# Tuning a minibinder against Streptomyces alpha-amylase

The target was a Streptomyces alpha-amylase, possibly a single domain of it: MRKLSLAKRSIAVGATSLAVLAMTGTAHAAPAQARAAAPSCVKVKVDKGIISQTAYVTNKCSSTKRVKVRWSFAPDSGCNTLKPGQKFKTKRGLAAQFDGLPLC

The starting design was a 67-residue minibinder: SEDERMMRRNKRRLQRLAREHPAGYRELLAMAAAIPEDGPVPPGEDEEDDAARTDERIIDEVERRIS

This is the structural model for those sequences.
Amino acid sequence: MRKLSLAKRSIAVGATSLAVLAMTGTAHAAPAQARAAAPSCVKVKVDKGIISQTAYVTNKCSSTKRVKVRWSFAPDSGCNTLKPGQKFKTKRGLAAQFDGLPLC
Amino acid sequence: SEDERMMRRNKRRLQRLAREHPAGYRELLAMAAAIPEDGPVPPGEDEEDDAARTDERIIDEVERRIS
């Protein structure tokens, strides 16, 4: 209710705490959460069967990229270093769901 | 296409297995849960049929075990 009435914005005192700012800026470098998606020249194709599925990842960029496949409901793939033209594949059961292609 | 034919065959075999060999079907589900496998793809390798071929291998193995 108004417990913080006390400190309405203090935390923000953030404008202090808002310094909110502080809240956003303390990074213990949790960058792992917000990894950028691979550029569109890294291609993915998901080949689905009736029991299993395979995601194929191809680096069609002109530079080396490090990418992984993010899966929901199954472990992510490991990070793969792909030179131009190189591919890797990652295979899961159909309970998994392809969920992204972050750089790593 | 060949992929579509293989998938239809796999589906028929899976449905038959579920009807006629419930224990074999449960084994198949257990094998599917153990799938996670990652690796490089050699240049030139086709990006098709890996899932259908994997499914076929799993069904083949289960059928071998119950035969």

The site on the target had two neighbouring parts. A loop presented G49, I50 and I51 as a hydrophobic knob, with S52 at its base. Next to it, a surface of strands carried the aromatic Y56, the acidic D47 and several basic residues, including K45, K87, K89, K91 and R92. The binder gathered its three helices around the knob and laid a long acidic loop, between helices 2 and 3, along the strands.

All structures here were computer-generated, and the effects on binding were predicted from them rather than measured. In each round a script mutated the best design so far, called the template, and the variant was compared with it.

## The long loop and helix 1

Round 1 tried I35L, near the beginning of the binder's long loop. In this variant, predicted recognition of the target was intact. Isoleucine had rested against target S52, K91 and R92, whereas leucine, equally hydrophobic but differently branched, kept only R92. The narrower footprint had no evident cost, and the starting design remained the template.

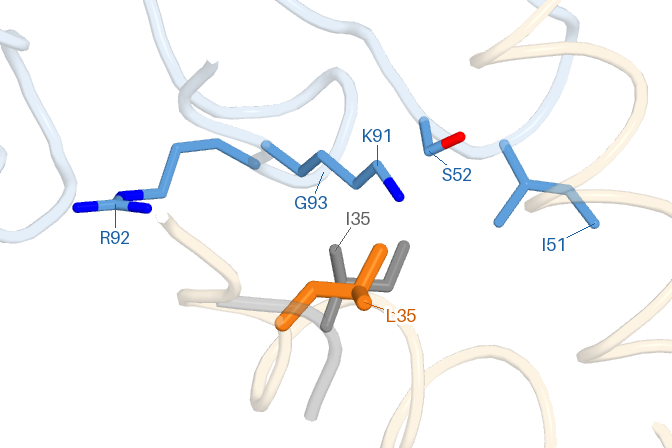
I35L is shown near target S52, K91 and R92, with the old side chain in gray, the new one in orange and the target residues in blue. Each close-up shows one of several predicted models, with close polar atoms joined by dashes; the description keeps to bonds found in a majority of the models.

Round 2 made D3K in helix 1. As a variant of the template, it was predicted to be a far stronger binder. The aspartate had made no lasting contact, but lysine formed a salt bridge with target D47. Reversing the charge probably helped by replacing an acid near another acid with a long side chain of complementary charge. Elsewhere, binder E45 settled against target Y56 and hydrogen-bonded to it. The D3K variant became the template.

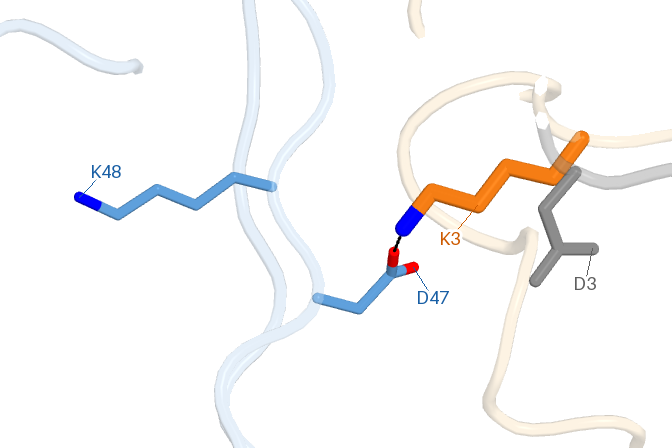
D3K is shown with target D47 and K48.

Round 3 applied I35L to this new template. It seemed to leave predicted affinity intact. Leucine again kept target R92 and let go of S52 and K91, while binder K11 and A32 picked up contacts with the knob and binder N10 lost its own. These exchanges apparently balanced out, and the mutation was not kept.

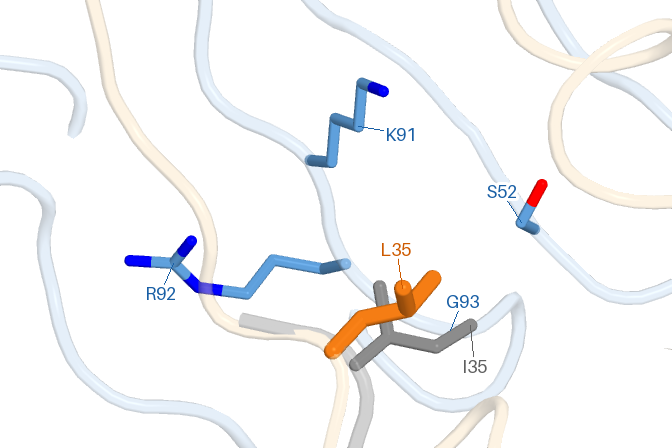
I35L is shown with target S52, K91, R92 and G93.

Round 4 introduced V41E in the middle of the long loop. Following this mutation, the modelled complex was less stable. Valine had nestled among target Y56, K87, F88 and K89. Glutamate stayed there and even formed a salt bridge with K89, but binder E45 lost its hold on Y56. Aromatic rings and lysine stems make a fairly nonpolar surface, so partly burying a charge may have cost more than the salt bridge returned. Valine stayed.

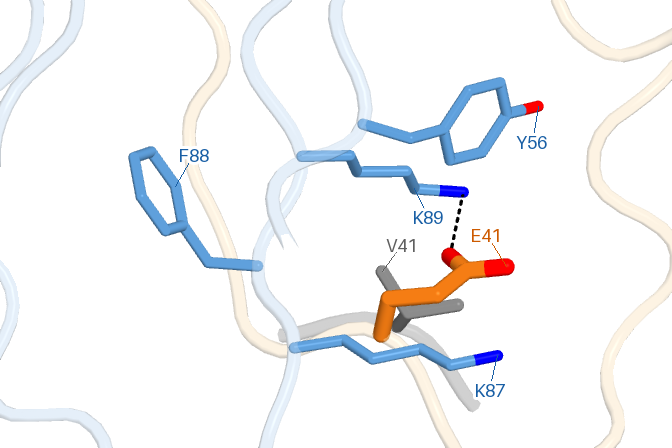
V41E is shown among target Y56, K87, F88 and K89.

Round 5 tested M7K in helix 1. Predicted recognition of the target was about the same in this variant. Like methionine, lysine lay against target G49, and it added a hydrogen bond to the backbone of target K48. Binder E45 parted from target Y56, perhaps offsetting that gain. The template was unchanged.

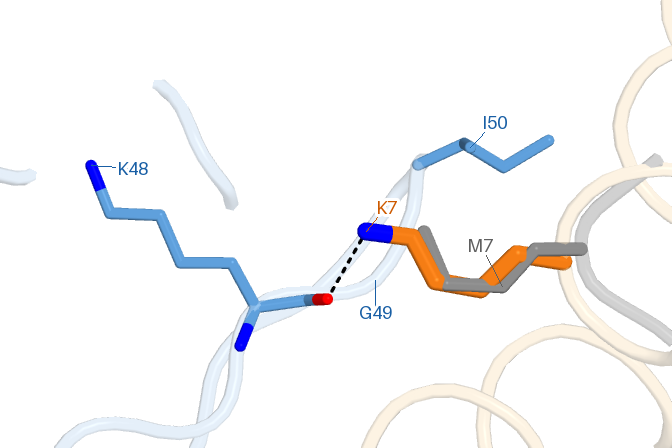
M7K is shown beside target K48, G49 and I50.

Round 6 placed I35P in the long loop. This variant was predicted to be a weaker binder than the template. Proline kept none of isoleucine's contacts with target S52, K91 and R92. Its ring has little reach and restricts the backbone, either of which could have kept it off that surface. It was set aside.

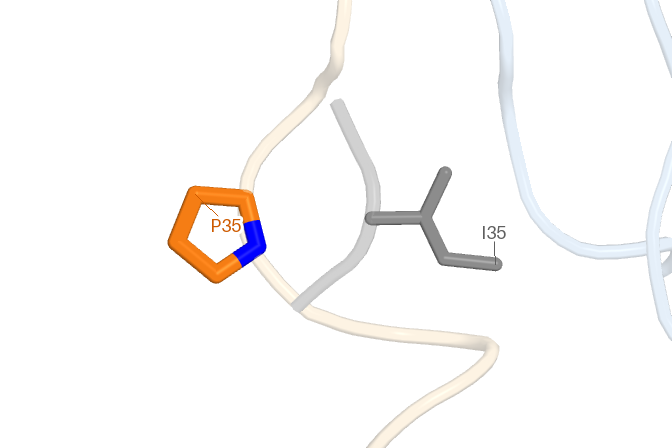
I35P is shown with the old binder laid onto the new pose.

Round 7 tried I35E, which seemed to diminish predicted affinity. Although target K91 and R92 offered positive charges, glutamate formed no stable contact with the target, and it was not kept. Together with leucine and proline, this suggested that position 35 suited a hydrophobic side chain long enough to lie on the stems of those basic residues.

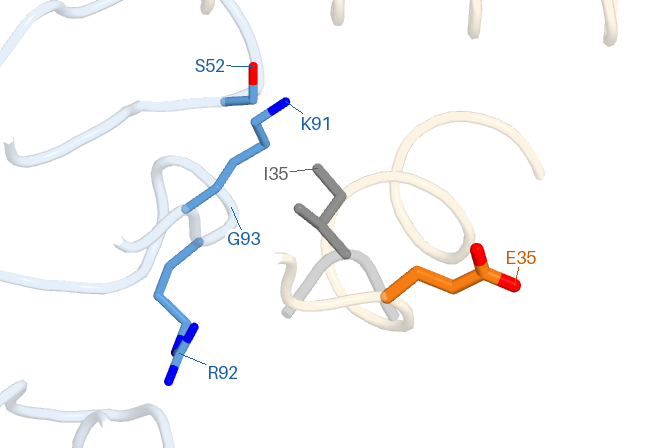
I35E is shown with target S52, K91, R92 and G93.

## The face against the target's strands

Round 8 combined I35Q in the loop with A51D near the start of helix 3. Following these mutations, the modelled complex was far less stable. Glutamine only grazed target K91. The small alanine had fitted against target D47 and K48, with its backbone hydrogen-bonded to D47 and S52. Aspartate found hydrogen bonds to target S52, Q53 and T54 and a salt bridge with K91, but brought its negative charge close to D47. That repulsion and the lost packing at position 35 were both plausible causes, and the round could not separate them. Neither mutation was kept.

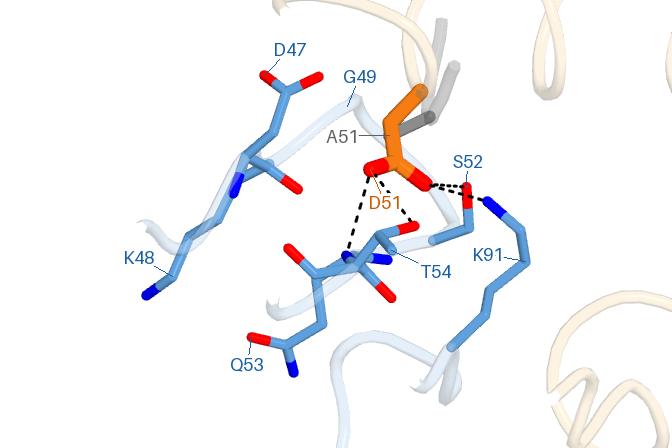
A51D is shown with target D47, S52, Q53, T54 and K91.

Round 9 paired K11A in helix 1 with I35L. In this variant, predicted recognition was intact. Binder position 11 only brushed target I50, whether as lysine or alanine, and leucine again leaned on target R92. Since I35L alone had been neutral on this template, the lysine appeared dispensable. The template stayed as it was.

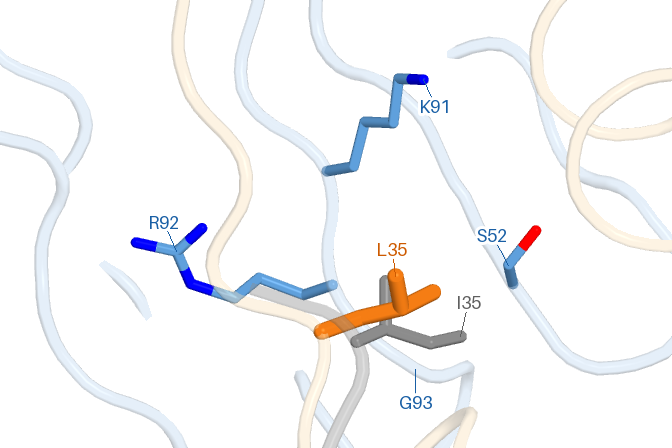
I35L is shown near target S52, K91, R92 and G93.

Round 10 made E45F in the long loop. The variant was predicted to bind more weakly than the template. Glutamate had lain against target Y56, hydrogen-bonded to it and formed a salt bridge with target K89. Phenylalanine preserved only the packing, and binder E48 also lost its salt bridge with target K45. Contact between the rings apparently could not replace these polar interactions, so glutamate stayed.

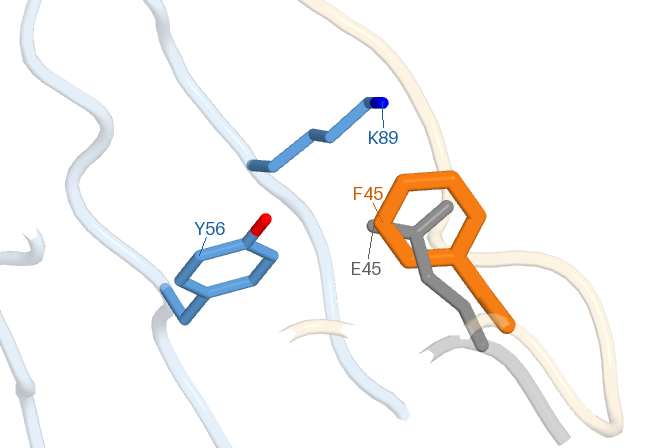
E45F is shown with target Y56 and K89.

Round 11 brought together two loop mutations, E37Y and E45V. The pair seemed to lower predicted affinity. Tyrosine retained the main-chain hydrogen bond to target K91 and added packing against K89. Valine lost the salt bridge to that same K89 and scarcely reached target Y56. The loss at position 45 echoed round 10, although a contribution from E37Y could not be excluded. Both were dropped.

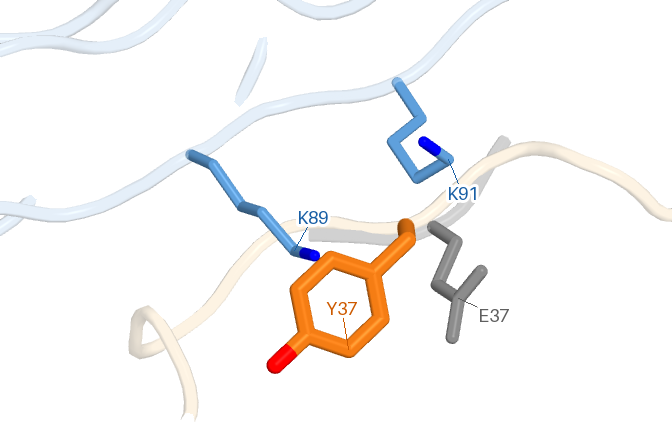
E37Y is shown with target K89 and K91.

## Helix 3 and its surroundings

Round 12 combined N10L in helix 1 with D55Y in helix 3. Afterwards, the modelled complex was far less stable. Binder D55 had hydrogen-bonded to the backbone of target I50, I51 and S52 and to the S52 side chain, a job well suited to a compact carboxylate. Tyrosine retained only the bond to I50. Leucine lost the contact that asparagine had made with I50, and the salt bridge from binder K3 to target D47 disappeared. This round alone could not apportion the damage, and the template stood.

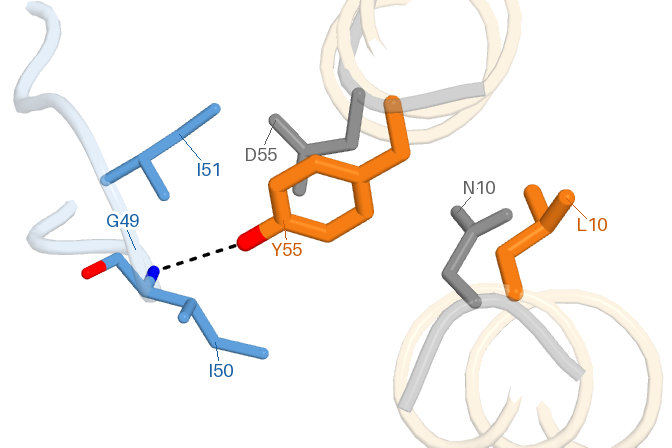
D55Y and N10L are shown with target G49, I50 and I51, with the old binder laid onto the new pose.

Round 13 tested E47I in the loop with D50F at the start of helix 3. In this variant, predicted recognition was far poorer. Both new side chains touched target Y56, as the acids had. However, position 47 gave up its salt bridge with target K87, while position 50 lost salt bridges with target K89 and K91 and hydrogen bonds to target D47 and T54. The lysine-rich surface probably needed charged partners, although neither mutation was tested alone. The pair was discarded.

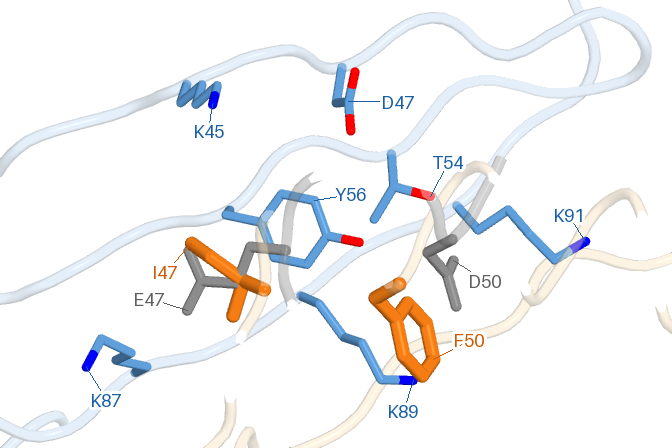
D50F and E47I are shown with target D47, T54, Y56, K87, K89 and K91.

Round 14 paired D38E in the loop with D55L. The variant was predicted to be a far weaker binder than the template. At position 38, the longer acid traded a salt bridge with target R92 and a hydrogen bond to T90 for hydrogen bonds to target N80 and the G78 backbone. Leucine, whose side chain cannot hydrogen-bond, made no persistent contact. The binder shifted on the target, and helix 1 lost contacts. Removing D55 was a plausible cause, though D38E may have shared in it. Neither was carried forward.

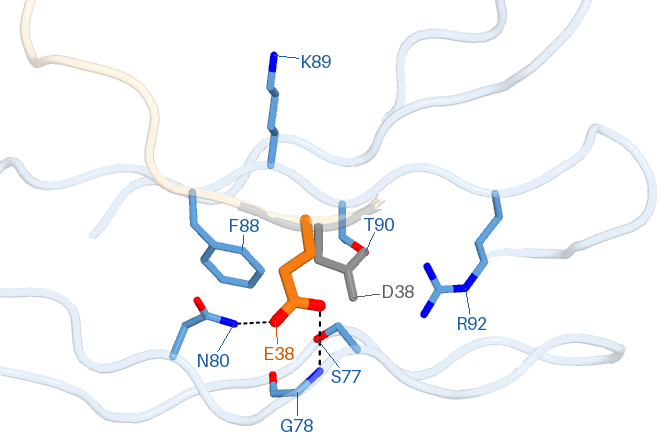
D38E is shown with target S77, G78, N80, T90 and R92.

Round 15 joined E37I in the loop with D55T. Together they seemed to diminish predicted affinity greatly. Isoleucine preserved the main-chain hydrogen bond to target K91 and rested against that residue. Threonine touched target I51 but reproduced none of aspartate's hydrogen bonds, suggesting that being small and polar was not enough at position 55. The effect of E37I remained unresolved, and the template was retained.

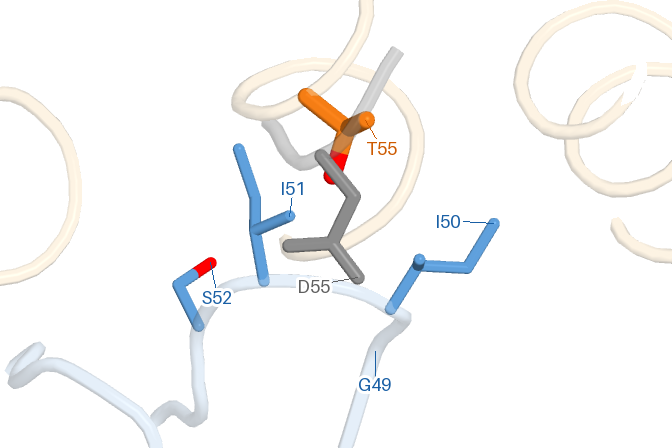
D55T is shown with target G49, I50, I51 and S52.

Round 16 made D55Y alone. Following this mutation, the modelled complex was far less stable. Tyrosine lay against target G49 and I51, but the hydrogen-bond network shrank to a link with the S52 backbone. Binder K3, M7 and N10 also lost their contacts. D55Y was therefore enough for a large loss without N10L. With the leucine and threonine variants, this suggested that aspartate anchored the knob and helped hold helix 1 against it. D55 stayed.

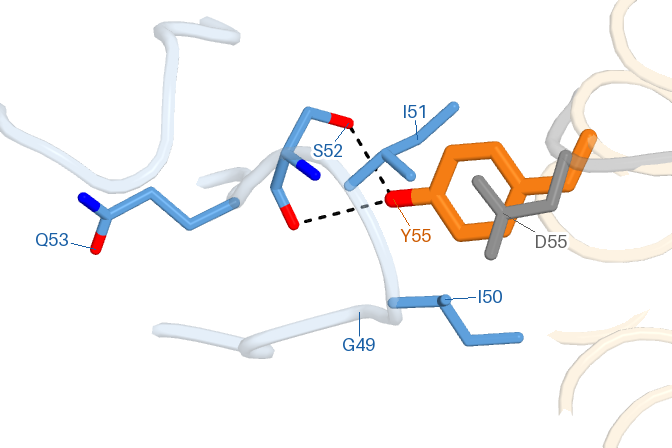
D55Y is shown with target G49, I50, I51 and S52, with the old binder laid onto the new pose.

## The ends of the long loop and helix 2

Round 17 introduced D49M in the loop just before helix 3. In this variant, predicted recognition of the target was better. Both aspartate and methionine only skimmed target D47, so the contacts did not explain the gain. Removing a negative charge near that acid may have eased a longer-range repulsion. The variant, carrying D3K and D49M, became the template.

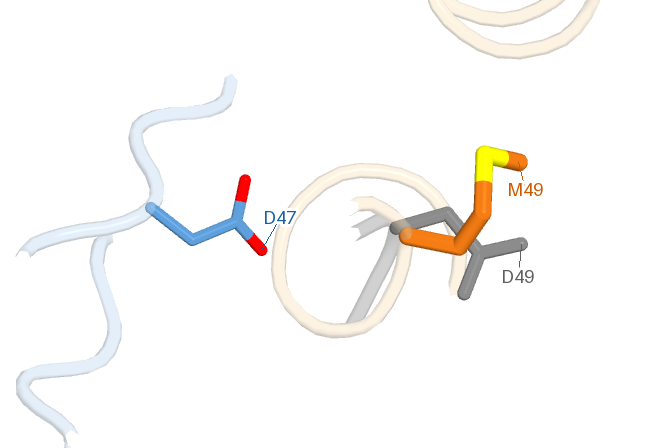
D49M is shown with target D47.

Round 18 combined L28A in helix 2 with I35L. As a variant of the template, it was predicted to be a stronger binder. Alanine largely gave up the contact that L28 had made with target I51, while binder L29 and A32 came to rest there and binder M7 reached target I50. Leucine at position 35 kept target K91 but not S52 or R92. The smaller residue at 28 may have let helix 2 settle differently on the knob. I35L had been neutral on earlier templates, but L28A was never tested alone, so the credit belonged to the pair. Both were kept.

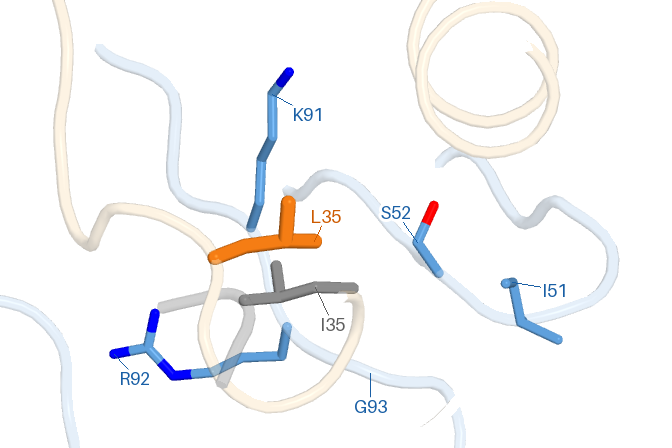
I35L is shown with target I51, S52, K91, R92 and G93.

## The whole interface

The best design carried D3K, L28A, I35L and D49M. It was predicted to bind far better than the starting design, and its interface was modelled with confidence.

Its sequence was: SEKERMMRRNKRRLQRLAREHPAGYREALAMAAALPEDGPVPPGEDEEMDAARTDERIIDEVERRIS

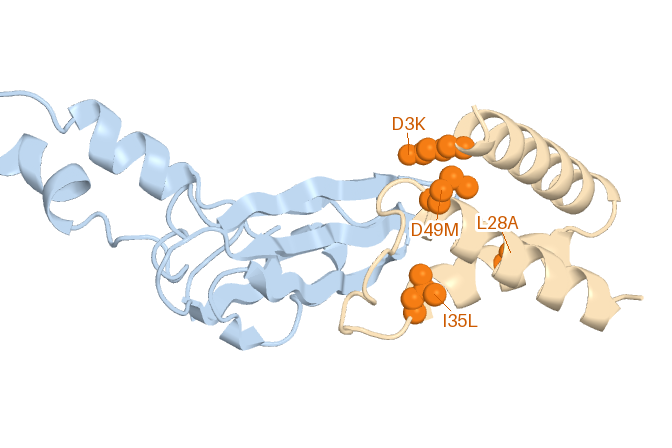
The whole final complex is shown with the target in pale blue, the binder in pale orange and the side chains that differ from the start as orange spheres.

At the target's I50 and I51 knob, the predictions favored a polar anchor within a largely hydrophobic rim. Binder D55 was the anchor, and every variant that replaced it fared far worse. In the best design, binder M7, K11, L14, L29, A32 and I58 formed the rim, with a small residue at position 28.

Along the strands, the predictions favored acids at binder positions 45, 47 and 50 to meet target K87, K89 and K91, although only position 45 was tested alone. Binder D38 added hydrogen bonds, and G39 paired with the target's backbone. Positions that lay on aromatic rings or the stems of basic residues did better as nonpolar side chains, with valine at 41 and isoleucine or leucine at 35. Around target D47, the favored binder residues were lysine at 3, an uncharged methionine at 49 and, less certainly, a small alanine at 51.

The predictions argued against acidic side chains near target D47, hydrophobic replacements for the acids that paired with the target's lysines, proline at binder position 35, and glutamate at 35 or 41, even with a positive charge close by.